# Nanobody design against a bacterial DUF448 domain-containing protein

The target is a bacterial DUF448 domain-containing protein.

Target sequence: MPNRSSKAGHIPQRTCVVCRKKSDKRKLMRFVLLDFEIVFDLNCDIKKRGYYVCDDNNCLQKLEKRVKKILRGRS

Starting nanobody, numbered sequentially like the target: QVQLVESGGGLVQAGGSLRLSCAASGSIDYPIENGWYRQAPGKQRELVATIGLLGTPRYADSVKGRFTISRDNAKNTVYLQMNSLKPEDTAVYYCRHITFRNRVEYDYWGQGTQVTVSS

All structures and binding effects here are model predictions, and experiments might show something different.

## Round 1: F100L

The binder's F100, in CDR3, packs against target residues M29, F40 and L42. With leucine there, predicted binding is stronger, and F100L enters the baseline.

L100 keeps M29 and F40 but lets go of L42. Elsewhere in the binder, Y30 reaches target F40 and R103 reaches M29, while N102 loses its backbone hydrogen bond to target D55. The smaller hydrophobic side chain may leave its neighbors room to settle.

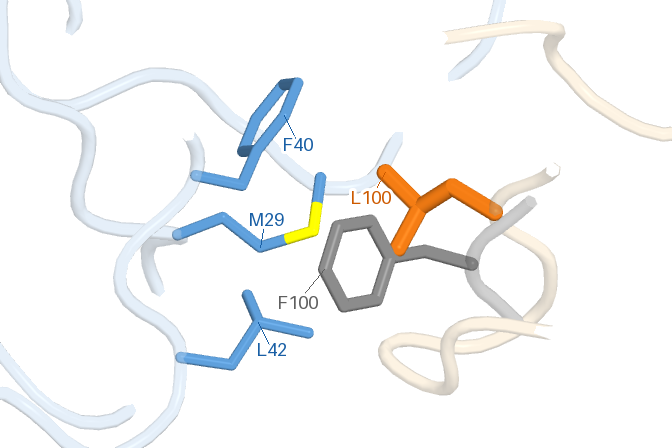
F100L near target M29, F40 and L42, with the old side chain gray, the new one orange and target residues blue. In every panel, a dashed line is a polar contact in that particular model; a bond that most other predictions lack is treated as absent in the text.

## Round 2: L53I

In CDR2, L53 rests on target I38 and hydrogen-bonds to E37 through its backbone. The isoleucine variant is expected to be a stronger binder and becomes the baseline.

I53 retains both contacts and adds target F40. The two side chains are isomers, so branching closer to the backbone probably just fits this hydrophobic patch better.

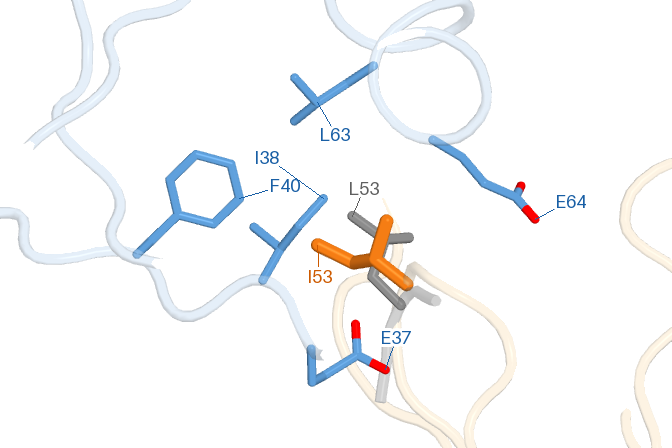
L53I with target E37, I38, F40, L63 and E64.

## Round 3: Y30F

The binder's Y30, in CDR1, lies against target F40 and L60 and hydrogen-bonds to the L60 backbone. Removing its hydroxyl leaves predicted binding about the same, so the baseline keeps tyrosine.

F30 touches only L60. The hydrogen bond appears dispensable when a ring still covers that helix residue.

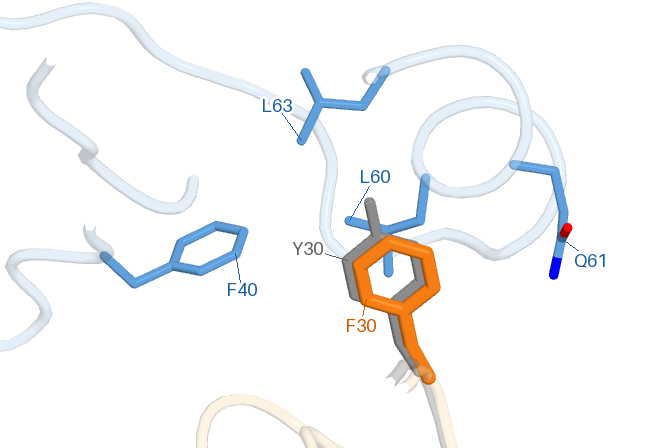
Y30F with target F40, L60, Q61 and L63.

## Round 4: L100F+V104I

Both replacements fall in CDR3, where L100 contacts target M29 and F40, and V104 grazes L42. Predicted binding is weaker, and neither is kept.

F100 regains L42, I104 has no lasting contact, and the binder's R103 loses M29. New contacts from binder Y30, I53 and N102 to target Q61, E64 and D55, respectively, evidently do not compensate. This round alone cannot separate the two replacements.

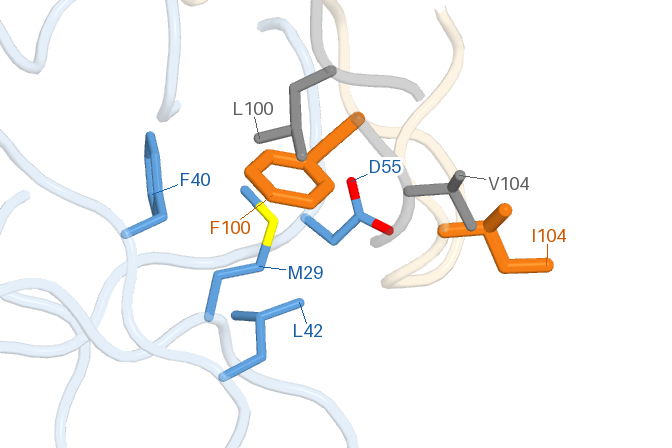
L100F+V104I with target M29, F40, L42 and D55.

## Round 5: T56N

T56 in CDR2 hydrogen-bonds to the backbone of target F36. Asparagine makes little difference to predicted binding, and threonine stays.

N56 forms the same bond, while the binder's I53 picks up target E64. Either small polar side chain seems able to serve here.

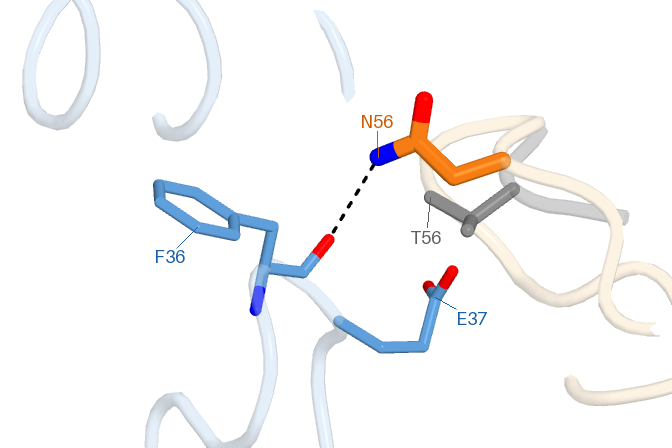
T56N beside target F36 and E37.

## Round 6: P31I+N102H

P31 in CDR1 has no consistent target contact, and N102 in CDR3 only brushes target D55. The double variant is expected to be a stronger binder, and both replacements join the baseline.

I31 and H102 engage the target no more than their predecessors, though the binder's I53 now packs against target E64. Direct contacts do not explain the gain. Removing proline could change how CDR1 sits, but this round does not isolate that effect.

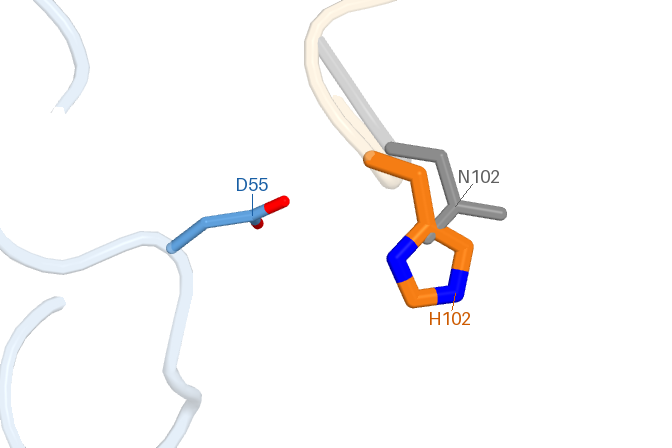
N102H, one of the two replacements, beside target D55.

## Round 7: R101Y

The binder's R101, in CDR3, makes no sustained contact with the target. Predicted binding is essentially unchanged with tyrosine, which is not adopted.

Y101 finds no partner either, so its ring presumably has nothing to bury against.

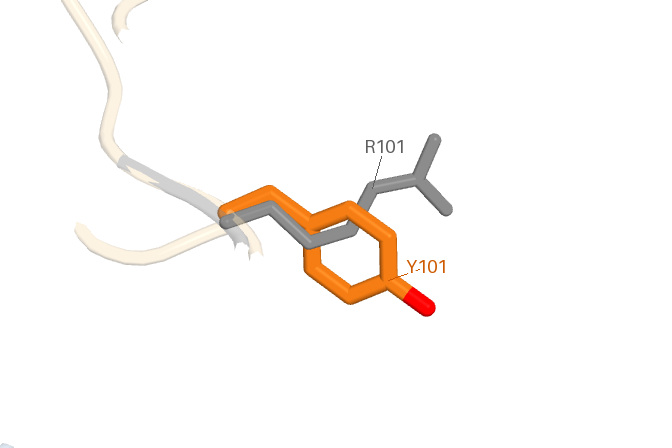
R101Y, with no target residue close enough to draw.

## Round 8: H102N

This replacement restores asparagine where the binder's H102 skims target D55. Predicted binding holds about level, and the baseline retains histidine.

N102 touches D55 just as lightly. Because this variant still carries I31, the gain in round 6 probably comes mainly from P31I.

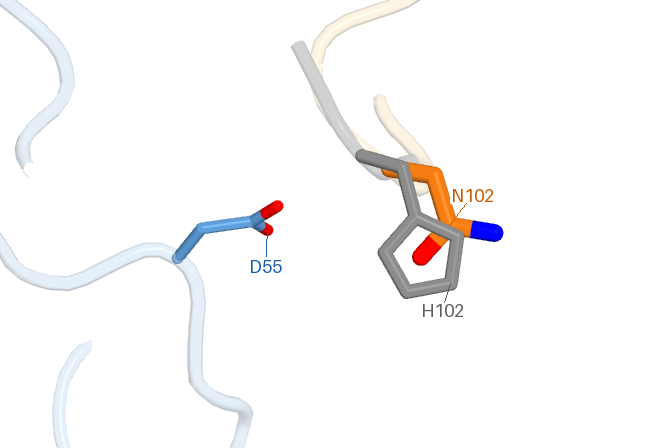
H102N beside target D55.

## Round 9: R101E

Glutamate reverses the charge of the binder's R101, which has no regular partner on the target. The variant is expected to bind about as well as the baseline, and arginine remains.

E101 also stays clear of the target, suggesting that charge matters little at this position.

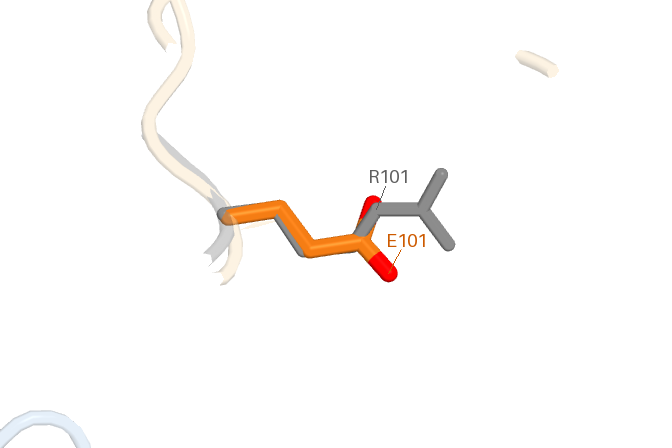
R101E, with no target residue within drawing range.

## Round 10: I53Y+R58K

In CDR2, I53 packs against target I38, F40 and E64 and holds E37 by a backbone hydrogen bond, while R58 makes no stable contact. Predicted binding is much weaker, and the baseline stands.

Y53 keeps E37, I38 and E64, loses F40, and extends to L63 and the L60 backbone. The binder's Y30 gives up its own hydrogen bond to that backbone and touches target N57. K58 only grazes target D35. The rearrangement makes tyrosine the likelier cause, though both residues change together.

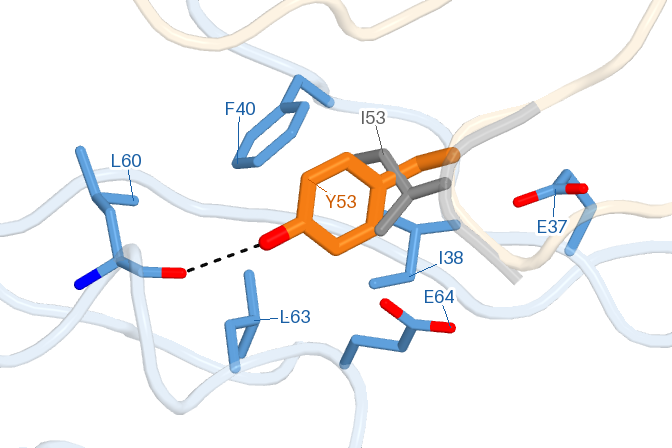
I53Y, one of the two replacements, with target E37, I38, F40, L60, L63 and E64.

## Round 11: I53Y

Tyrosine alone now replaces the binder's I53, which sits on target I38, F40 and E64. This variant is also expected to be a much weaker binder and is dropped, so I53Y suffices for the loss.

Y53 again reaches L63 and bonds to the L60 backbone, this time losing both F40 and E64. The binder's Y30 trades its L60 hydrogen bond for one to target N57. The long ring probably overfills a site suited to isoleucine and displaces Y30.

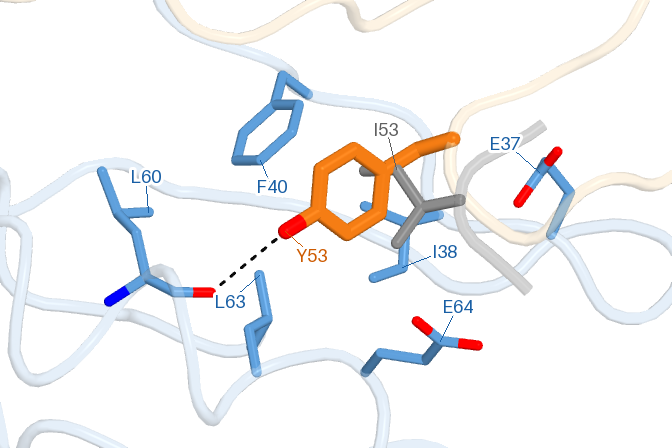
I53Y among target E37, I38, F40, L60, L63 and E64.

## Round 12: T56L

In the current baseline, the binder's T56 hydrogen-bonds to the target F36 backbone, packs against E37, and bonds to E37 through both side chain and backbone. Leucine makes predicted binding weaker and is rejected.

L56 merely brushes D35, F36 and E37, and a new bond from binder R58 to the target D35 backbone does not make up for it. Since asparagine is tolerated, the position likely needs a side chain that can hydrogen-bond.

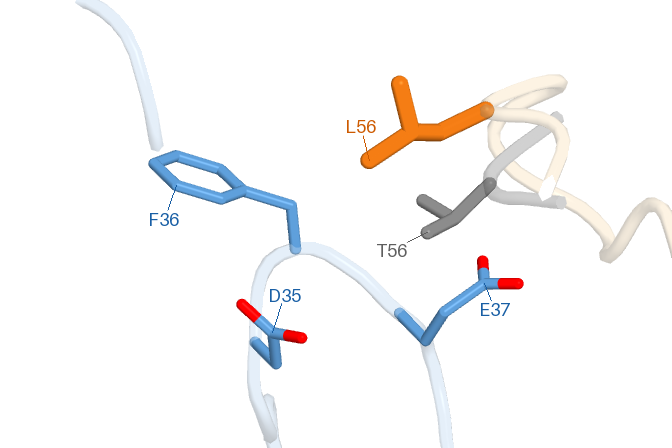
T56L near target D35, F36 and E37.

## Round 13: R103K

R103 in CDR3 hydrogen-bonds to the backbones of target R26 and L28 and lies against M29. With lysine, predicted binding is comparable, and the baseline keeps arginine.

K103 reproduces all these contacts. A long side chain ending in a positive hydrogen-bond donor seems sufficient to reach the backbone carbonyls.

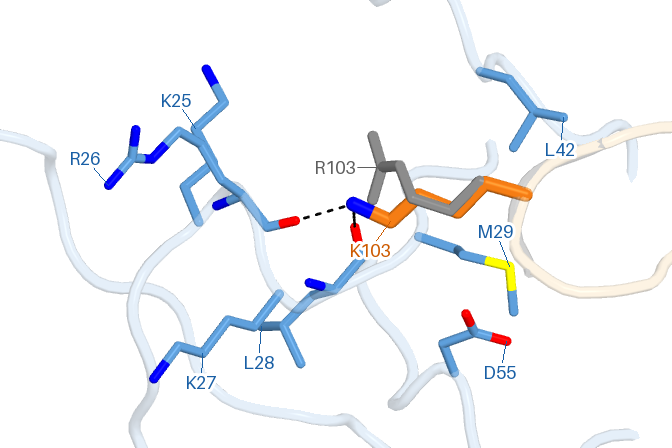
R103K with target K25, R26, K27, L28, M29, L42 and D55.

## Round 14: Y30K

The binder's Y30 rests on target L60 and bonds to its backbone. The lysine variant is expected to be a weaker binder and is not carried forward.

K30 still touches L60 but loses the hydrogen bond, while binder R58 gains a salt bridge to target D35. Phenylalanine loses that same hydrogen bond at no evident cost, so the missing ring or the added charge is the more plausible problem.

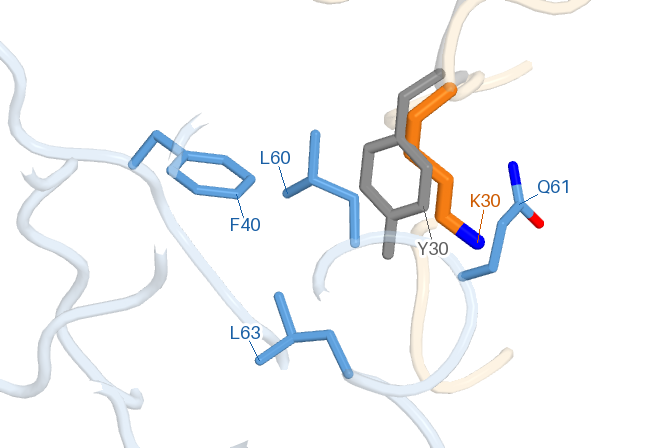
Y30K with target F40, L60, Q61 and L63.

## Round 15: L100F

Phenylalanine returns on its own in place of the binder's L100, which contacts target M29 and F40. Predicted binding is weaker, so leucine stays.

As in round 4, F100 adds L42 while binder R103 loses M29, and V104I is not needed to produce a loss. The ring may crowd R103, costing more than the extra contact provides.

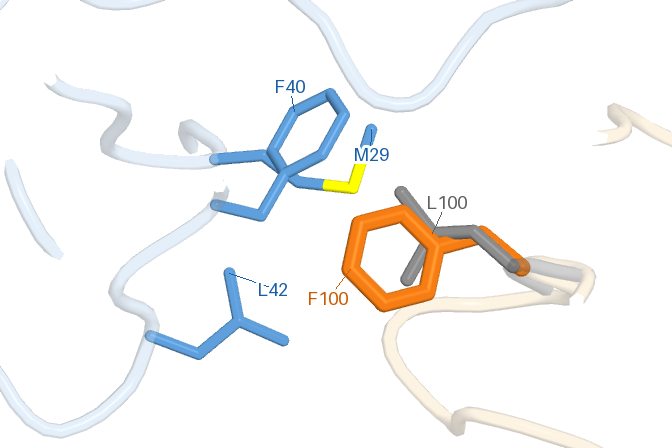
L100F with target M29, F40 and L42.

## Round 16: G52Y

G52 in CDR2 has only a glancing contact with target E37. Tyrosine gives weaker predicted binding, and the baseline keeps glycine.

Y52 packs against E37 and binder Y30 gains target F40, but I53 loses target E64 and T56 loses its bond to the F36 backbone. The added bulk probably shifts CDR2 out of its preferred position.

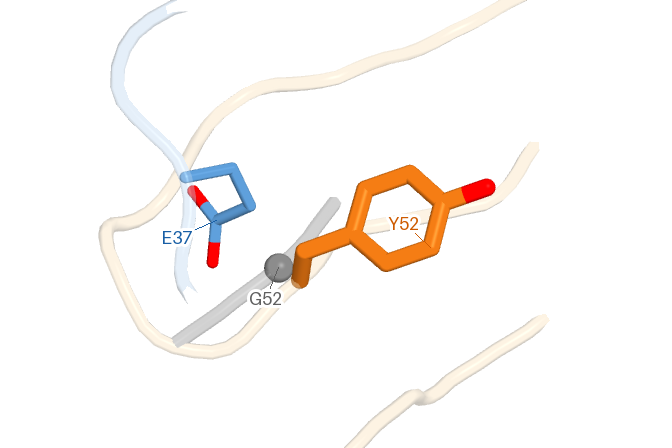
G52Y beside target E37.

## Round 17: L54Y

L54 in CDR2 spans target E37, I38, E64, V67 and K68, and its backbone hydrogen-bonds to E37. The tyrosine variant is expected to be a much weaker binder and is discarded.

Y54 gains F36, L71 and a backbone hydrogen bond with K68, but leaves I38 and E64. The binder's T56 loses its packing and backbone bond with E37, despite gains for Y30 and R58 elsewhere. The ring seems too large for leucine's place between the target's strand and helix.

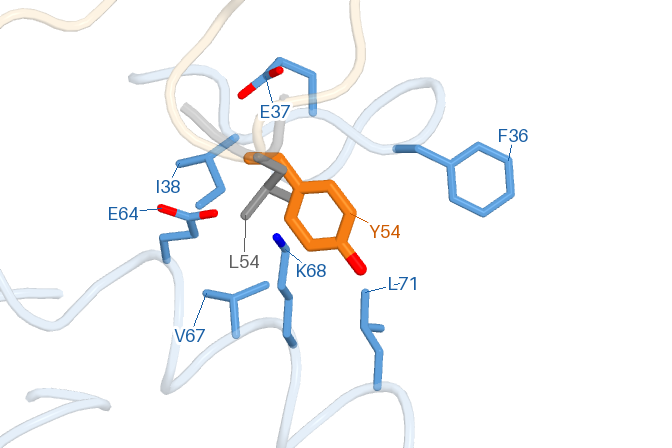
L54Y among target F36, E37, I38, E64, V67, K68 and L71.

## Round 18: Y30D

Aspartate replaces the binder's Y30, which covers target L60 and bonds to its backbone. Predicted binding is weaker, leaving the baseline as it is.

D30 loses L60 and only skims N57. Binder D29, G55 and H102 gain contacts with target Q61, E37 and D55, respectively, without offsetting the loss. A short, charged side chain is probably a poor substitute for a ring against leucine.

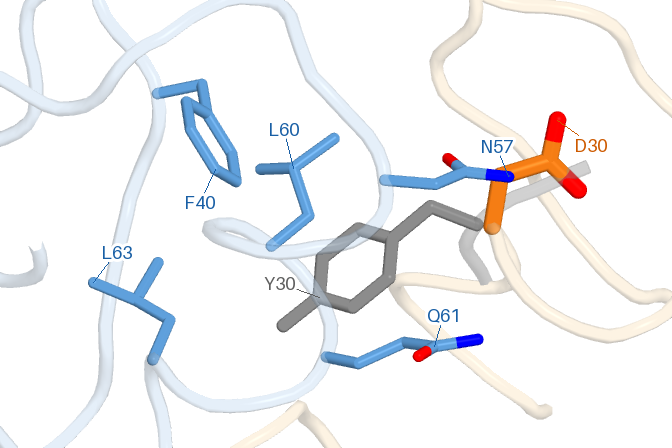
Y30D with target F40, N57, L60, Q61 and L63.

## Round 19: D29G+R101E

Neither D29 in CDR1 nor R101 in CDR3 keeps a contact with the target. Predicted binding stays about the same, and the pair is not adopted.

G29 and E101 remain off the interface, while binder Y30 adds target F40. R101E is neutral alone, so D29G probably has little effect too.

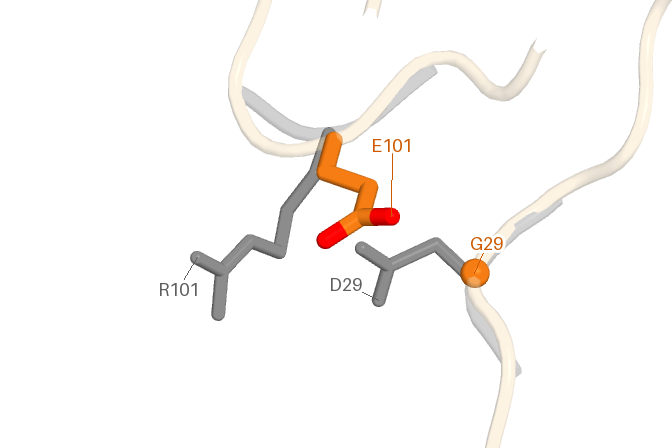
D29G+R101E, with no target residue near enough to show.

## The resulting design

The best design is the baseline from round 6, carrying P31I+L53I+F100L+N102H. It is expected to be a much stronger binder than the starting nanobody, although confidence in its modelled interface is only moderate.

Final sequence: QVQLVESGGGLVQAGGSLRLSCAASGSIDYIIENGWYRQAPGKQRELVATIGILGTPRYADSVKGRFTISRDNAKNTVYLQMNSLKPEDTAVYYCRHITLRHRVEYDYWGQGTQVTVSS

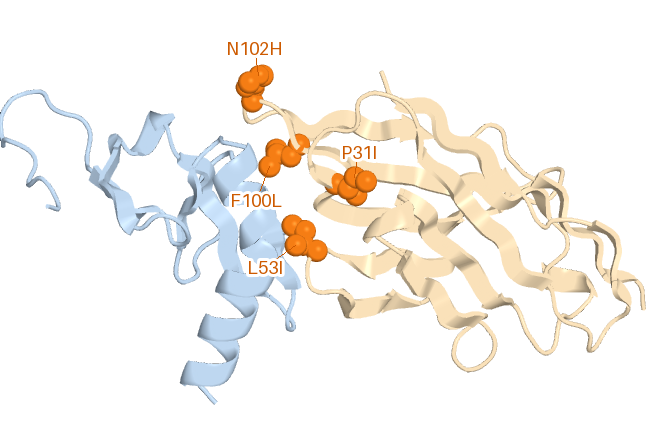
The final complex, with the target pale blue, the binder pale orange and side chains that differ from the start as orange spheres.

## What the predictions favor on this target

The predictions favor medium-sized aliphatic side chains on the target's hydrophobic surface. Binder I53 covers I38 and F40, L54 bridges I38 and the helix around V67, and L100 covers M29 and F40. Binder I32, never varied, also rests on F40. Position 30 is the place for an aromatic ring, with tyrosine or phenylalanine against target L60.

Polar contacts lean heavily on backbone atoms. The backbones of binder residues 53 and 54 bond to target E37, position 56 suits threonine or asparagine bonding to the F36 backbone, and position 103 accepts arginine or lysine reaching the R26 and L28 backbones. Isoleucine appears preferable to proline at binder position 31, probably indirectly, while positions 29, 101 and 102 tolerate the replacements tried.

The predictions disfavor tyrosine at binder positions 52, 53 and 54, phenylalanine at 100, leucine at 56, and lysine or aspartate at 30. In the CDR2 and CDR3 sites tested with larger rings, new contacts repeatedly come at the expense of a neighbor's, so the fit of the whole loop seems to matter more than the reach of any one side chain.